Shaping a minibinder against a hydrogenase expression/formation protein

A phenylalanine sits on a strand of the target with methionines clustered around it, forming an oily patch beside a more polar stretch of asparagine and glutamine. The target is a hydrogenase expression/formation protein from Actinomycetes, possibly a single domain of it, and the binder was an 89-residue helical miniprotein. All structures and binding effects here are computed estimates that only experiments could confirm.

Target sequence: MCLGIPGQVVRMLEGYGNQLALVDVVGEQRKVNVGMLPEDVSLEPGDWIVIHMGFAMEKVDEAGAEKAMAGLEMMGRSRTADDD

Starting binder: SPKENAKELLEFLGEQWVDIERNKDKLGELGEILKKKTLQQAKNIPGIELISDEEIKKILSDQAKKAKDPEDAEYYLNLGDIFVKELNQ

Backbone model:
């Protein structure tokens, strides 16, 4: 089971074959490996991703980003299909 | 330049690999998945064909020299051999 930190895409980094993006993680910009994401997933500035070990594990919406942040703060994740 | 970008990405992947190795007990099967994907990404680095086997090993050995722990240094040196093997397939 993967625990992840939410990050917000600032921009794709040019010249790395779509494998690196600059991402804002809790107010700090970091290079993140986005090359694992499926080719049909595109990242735009403002998009949210969930990061584990420097890898973008998935693209999420704002609700998913809030859930990831809440899970990190509360030690646990919801185990139900509905998170609310 | 394409060659410089490829070297930088290879170094970045090297750091991720060592982080995965350092945490392998915690990561379990996920660690193996992430290592496999790292190797797949190395094969797809734009301009990777411009980097010789010797240069790959030098990049990883230079990272090993900067490592704080002997175990991390060993992980970097082993990765040099792994990258050369995988990138020649």
């Amino acid at each position: 089971m993967c625990l992840g930190i939410p990050g917000q895409v600032v921009r794709m980094l040019e010249g790395y074959g779509n494998q690196l993006a600059l991402v804002d993680v809790v107010g700090e910009q970091r290079k993140v490996n986005v090359g694992m994401l499926p080719e049909d997933v595109s990242l735009e500035p403002g998009d949210w991703i969930v990061i584990h070990m420097g890898f973008a594990m998935e693209k999420v919406d704002e609700a998913g980003a809030e859930k990831a942040m809440a899970g990190l703060e509360m030690m646990g994740r919801s185990r139900t299909a509905d998170d609310d | 330049s394409p060659k410089e970008n490829a070297k930088e990405l290879l170094e970045f992947l090297g750091e991720q690999w060592v982080d995965i190795e350092r945490n392998k007990d915690k990561l379990g099967e996920l660690g193996e998945i992430l290592k496999k994907k790292t190797l797949q990404q190395a094969k797809n680095i734009p301009g990777i064909e411009l980097i010789s086997d010797e240069e790959i090993k030098k990049i990883l050995s230079d990272q090993a020299k900067k490592a704080k722990d002997p175990e991390d240094a060993e992980y970097y040196l082993n990765l040099g051999d792994i990258f050369v093997k995988e990138l020649n397939q």

The binder met the target mainly through its first two helices. Each candidate carried one substitution and was compared with the running best, initially the starting design.

I20D, in the first helix, was predicted to destabilize the complex severely. The isoleucine had rested against target F55, whereas the aspartate variant could not be placed on the target with any confidence. A charge was probably unwelcome beside that nonpolar ring, and the starting design stayed.

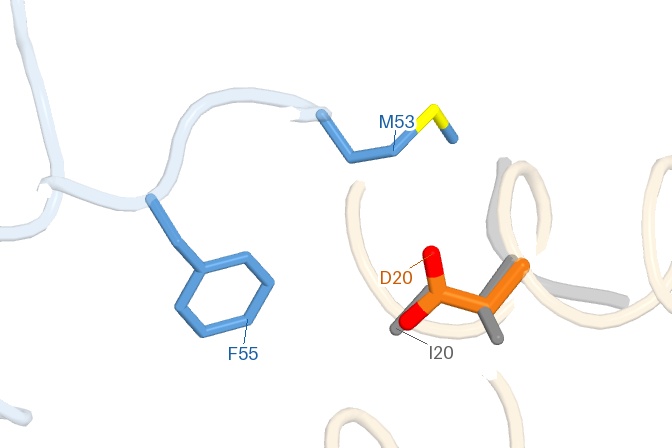
I20D laid onto the starting design's pose near target M53 and F55, with the old side chain gray, the new one orange and target residues blue. Only one of the repeated predictions is pictured each time, with dashes for its possible hydrogen bonds; the text goes by what most predictions agree on, which may be fewer bonds.

L34M, in the second helix, was predicted to stabilize the complex greatly. Leucine had touched target M36 and F55, and methionine kept both while also reaching M53 and M57. Its longer, flexible side chain seems to have fitted deeper among the target's methionines. Binder K37 also gained contact with target G35, although some contacts with target Y16 and Q19 fell away. This candidate became the running best.

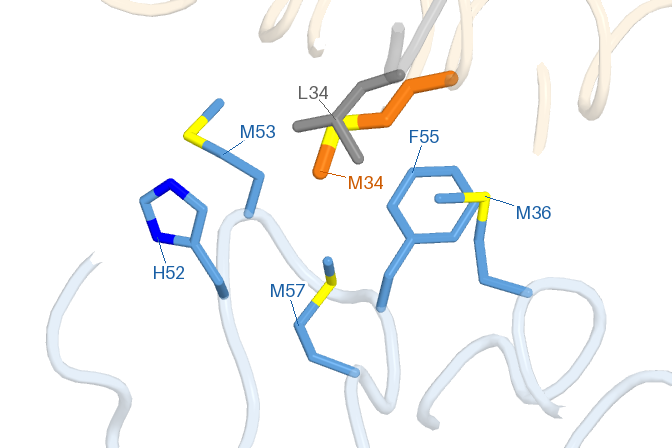
L34M with target M36, H52, M53, F55 and M57.

With F12I, the complex was predicted to be destabilized. The phenylalanine in the first helix had spanned target L20 and K31, but isoleucine reached only L20. A broad ring can cover both a leucine and the hydrocarbon stem of a lysine, which a shorter, branched side chain may not manage. A new salt bridge from binder E8 to target K31 did not make up the difference, and F12 was kept.

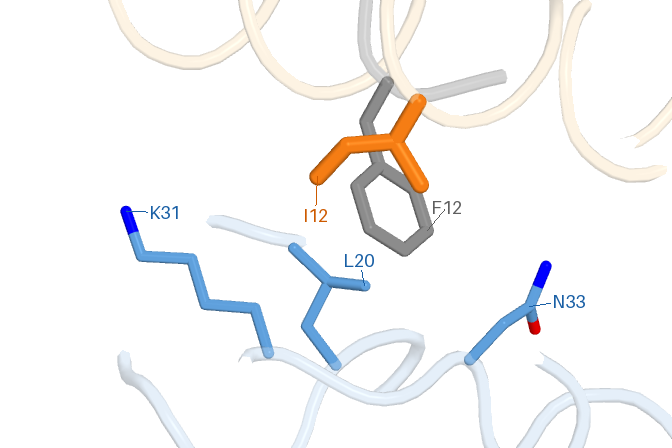
F12I with target L20, K31 and N33.

A large predicted destabilization followed K37M, in the second helix. Methionine still lay against target G35 and M36, but it could not make the lysine's hydrogen bond to the G35 backbone. That suggests the polar tip mattered as well as the nonpolar stem.

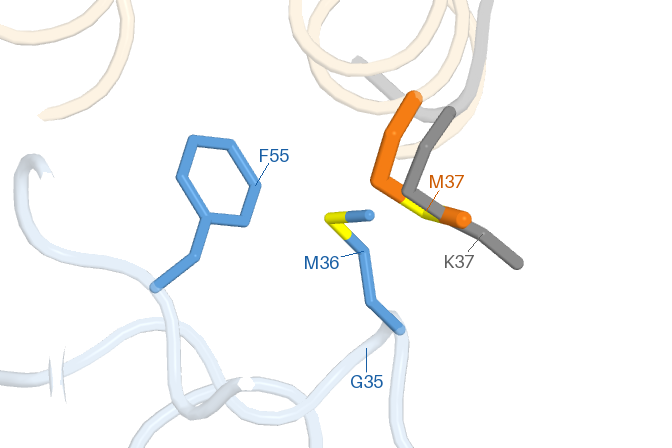
K37M beside target G35, M36 and F55.

L30R, also in the second helix, was predicted to destabilize the complex sharply. Leucine had nestled against target M57, while arginine only grazed M57 and C2. Binder M34 lost its own contact with M57 too, so the long, charged side chain may have disturbed the packing along this edge of the methionine patch.

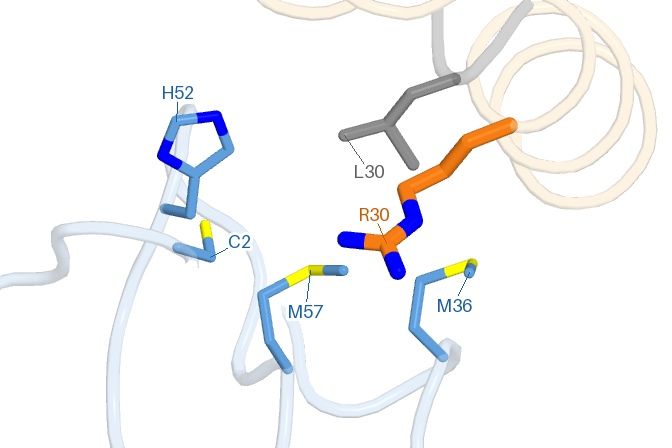
L30R with target C2, M36, H52 and M57.

Q41M was predicted to leave the complex much less stable. This glutamine in the second helix had hydrogen-bonded to target Q19 and N33. Methionine touched both of them and G35, and its backbone bonded to Q19, but its side chain could not replace the amide's bonds. Nonpolar contact appeared to be a poor trade between two polar partners.

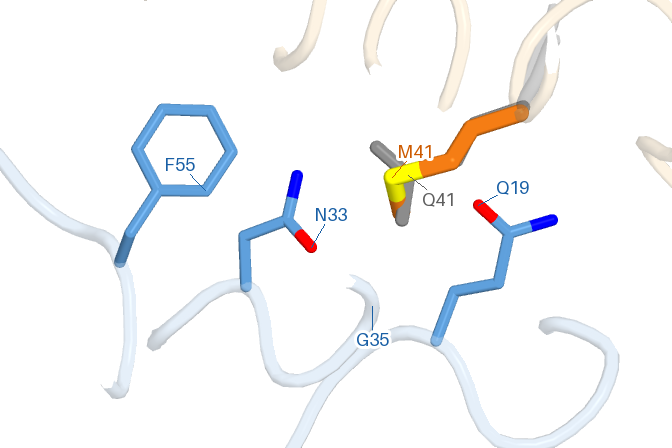
Q41M with target Q19, N33, G35 and F55.

At the same position, Q41L was predicted to destabilize the complex heavily. Leucine lay against target Y16, Q19 and L20, with a backbone bond to Q19, and the side-chain hydrogen bonds were again gone. The changes spread to the first helix, where binder E8 lost its bond to target Y16 and binder Q16 its bond to target N33.

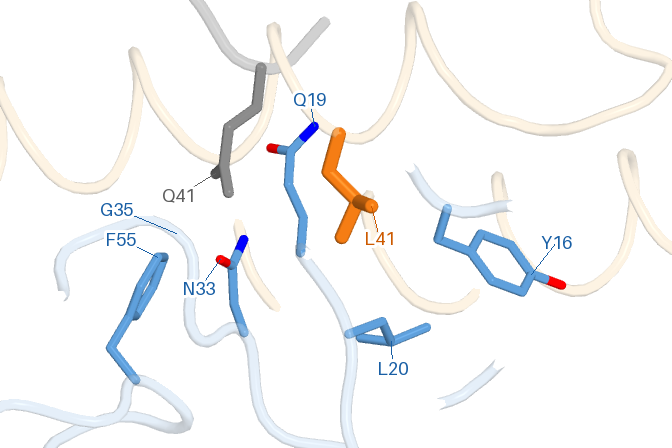
Q41L among target Y16, Q19, L20, N33, G35 and F55.

For N23L, in the first helix, the prediction was a strongly destabilized complex. Asparagine and leucine both touched target M53, so the direct contacts explain little. Binder Q16 did lose its hydrogen bond to the M53 backbone, which may reflect a small shift against that target loop.

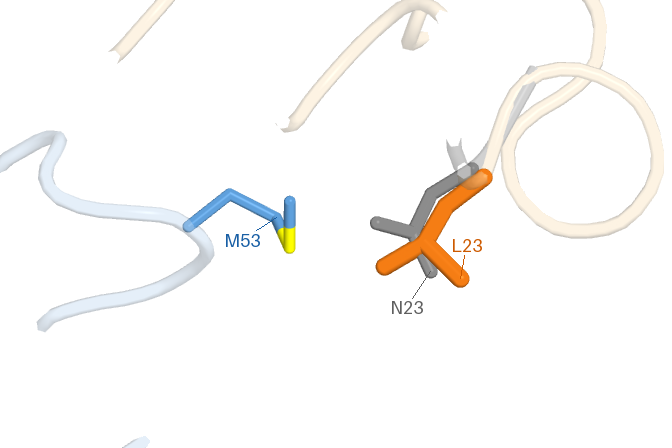
N23L next to target M53.

L30F was predicted to destabilize the complex. The ring kept the leucine's contact with target M57 and added M36, but binder M34 lost its reach to M57, just as it had with arginine. Either larger side chain may have crowded M34, and L30 stayed.

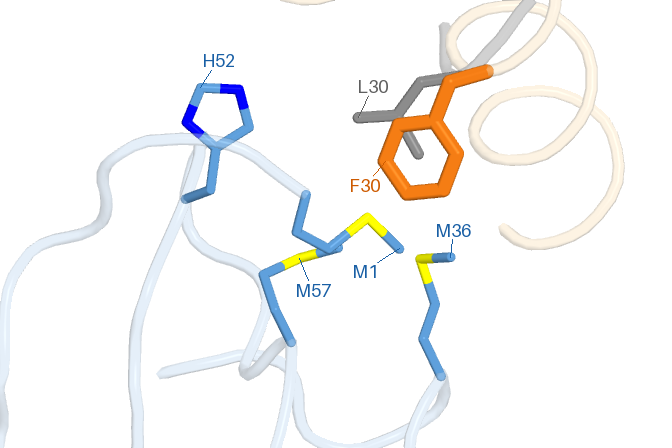
L30F with target M1, M36, H52 and M57.

The computed result of F12E was a major destabilization. Glutamate made no lasting contact where the ring had covered target L20 and K31, and the binder shifted on the target, with binder Q16 and M34 both losing touch with target M53. The chance of pairing with a lysine apparently could not compensate for the missing nonpolar surface.

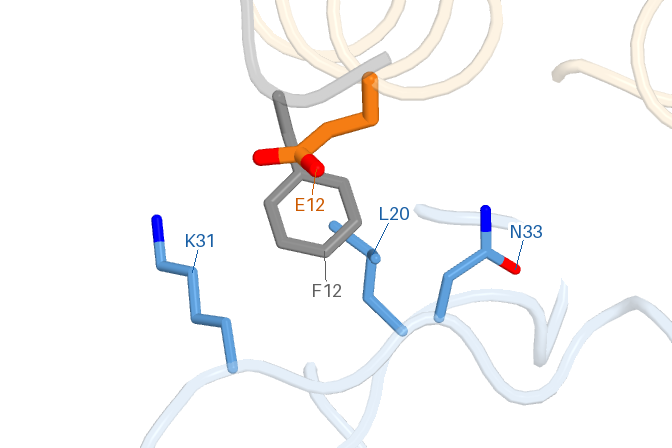
F12E near target L20, K31 and N33.

Q41T was predicted to destabilize the complex substantially. Threonine preserved a hydrogen bond to target N33 and still touched Q19, but no longer bonded to it. Binder K37 also lost its bond to target G35. Taken with the methionine and leucine variants, this suggests that the position needed a side chain both polar and long enough to bridge Q19 and N33.

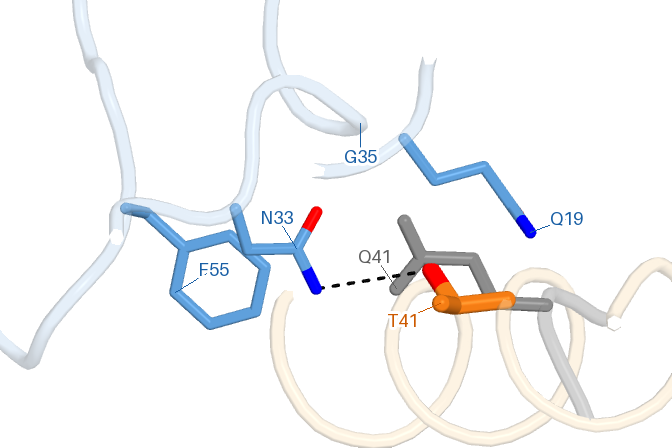
Q41T with target Q19, N33, G35 and F55.

L13A, in the first helix, brought a steep predicted destabilization. The leucine had only brushed target N33, yet the alanine variant had no reliable placement on the target. So faint a contact does not explain the result. Perhaps the leucine supported the binder's own fold and held its helices in position.

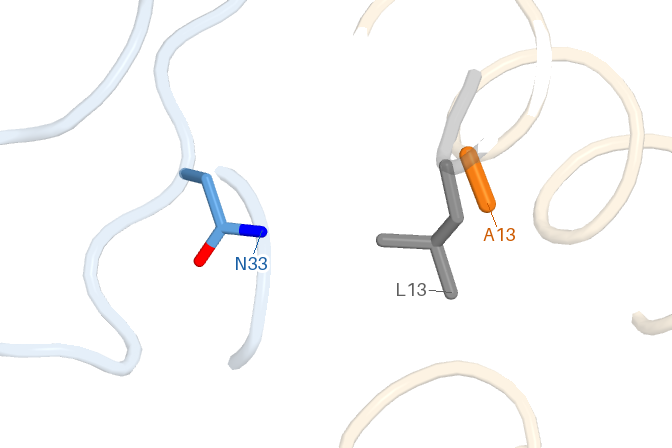
L13A near target N33.

I33L, in the second helix, left the predicted stability of the complex essentially unchanged. Isoleucine had leaned on target M36, and leucine touched it more lightly. The two are alike in size and chemistry, and the looser contact seemed to matter little. The running best kept its isoleucine.

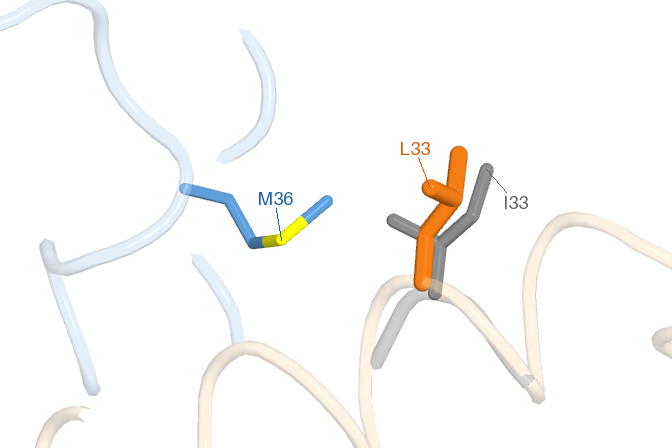
I33L beside target M36.

Back in the first helix, L9Q was predicted to destabilize the complex considerably. Leucine had contacted target Y16 and L20, while glutamine held on to Y16 alone. A polar amide was probably a poor partner for the purely nonpolar side chain of target L20.

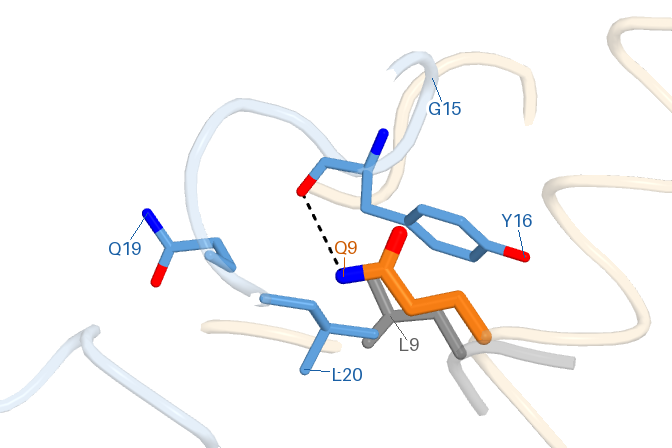
L9Q with target G15, Y16, Q19 and L20.

With K37E, the complex was predicted to be greatly destabilized. Like methionine, glutamate kept the contacts with target G35 and M36 but lost the bond to the G35 backbone. A lysine can donate a hydrogen bond to a backbone carbonyl, which a charged carboxylate cannot do. Binder Q41 also lost its bond to target Q19.

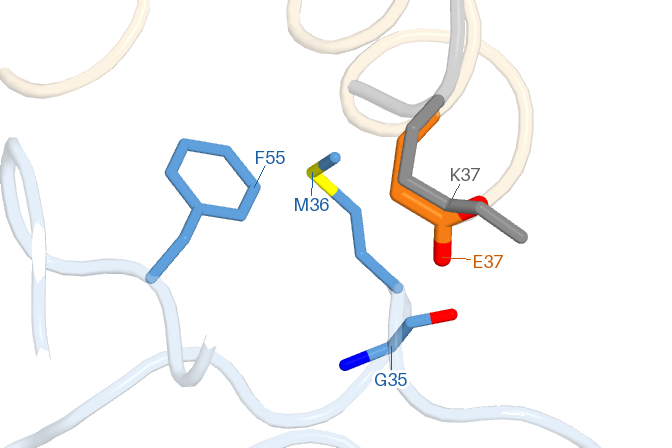
K37E beside target G35, M36 and F55.

F12Q was predicted to destabilize the complex by a wide margin. Glutamine only skimmed target L20, K31 and N33, and nearby binder Q16 lost its hydrogen bonds to target N33 and the M53 backbone. All three replacements for F12 had cost that M53 bond, so the ring may have helped to seat the whole first helix.

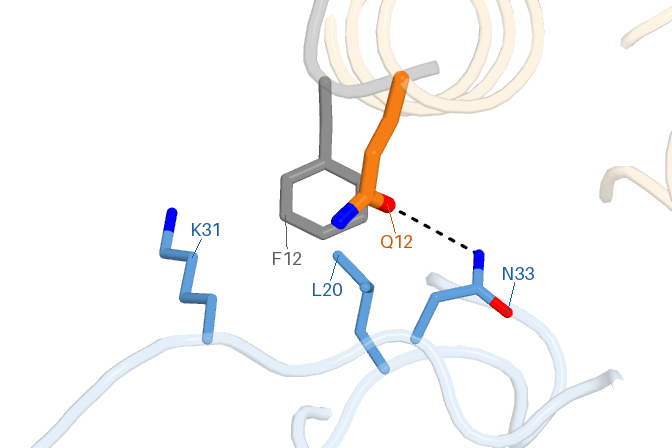
F12Q with target L20, K31 and N33.

L9F was predicted to stabilize the complex. Phenylalanine retained the leucine's contacts with target Y16 and L20 and extended to Q19. The wider nonpolar face probably covered this surface more fully, consistent with the poor showing of glutamine. Binder I20 lost contact with target F55, and binder Q41 lay less closely against target Q19 while keeping its hydrogen bonds. This candidate became the running best.

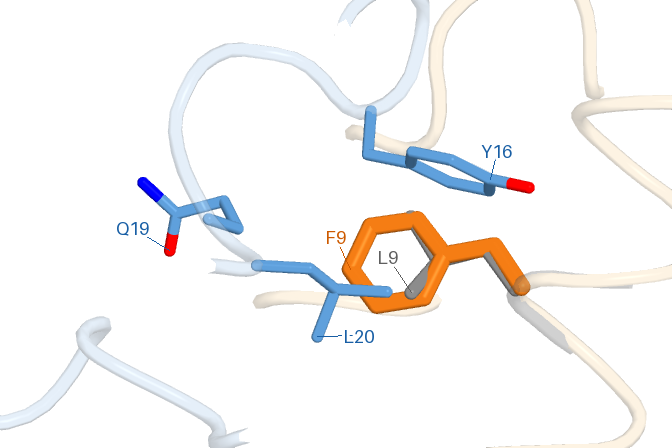
L9F with target Y16, Q19 and L20.

The best design overall was L9F+L34M. It was predicted to form a far more stable complex than the starting design, and its interface was modelled with confidence.

Final binder: SPKENAKEFLEFLGEQWVDIERNKDKLGELGEIMKKKTLQQAKNIPGIELISDEEIKKILSDQAKKAKDPEDAEYYLNLGDIFVKELNQ

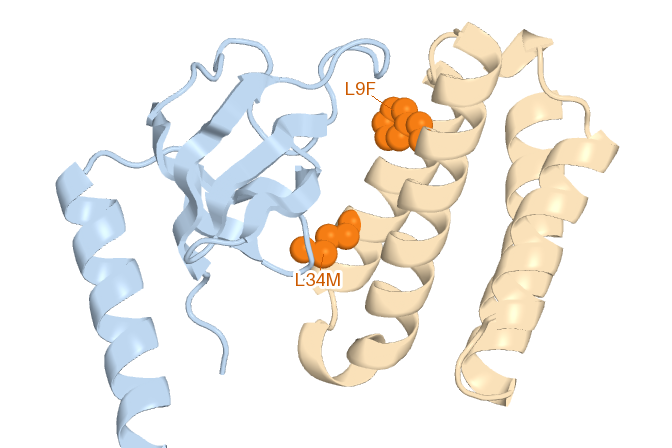
The whole final complex, with the target pale blue, the binder pale orange and the side chains changed by L9F+L34M as orange spheres.

For this target, the predictions favor two nonpolar anchors with hydrogen bonds between them. One anchor is a pair of aromatic rings, binder F9 and F12, covering target Y16, Q19, L20 and K31. The other is a flexible methionine at binder position 34, reaching target M36, H52, M53, F55 and M57. Between them, binder Q41 bridges target Q19 and N33, and binder K37 donates a bond to the target G35 backbone. Binder Q16, which was never substituted, links target N33 to the backbone of M53 and G54.

The predictions also favor keeping binder L13, N23 and L30, while binder position 33 accepts either isoleucine or leucine. They argue against a polar residue at binder position 9, losing the ring at 12, an acid at 20 and extra bulk at 30. At binder positions 37 and 41, they favor preserving the side-chain hydrogen bonds, even when a replacement touches as much of the target or more.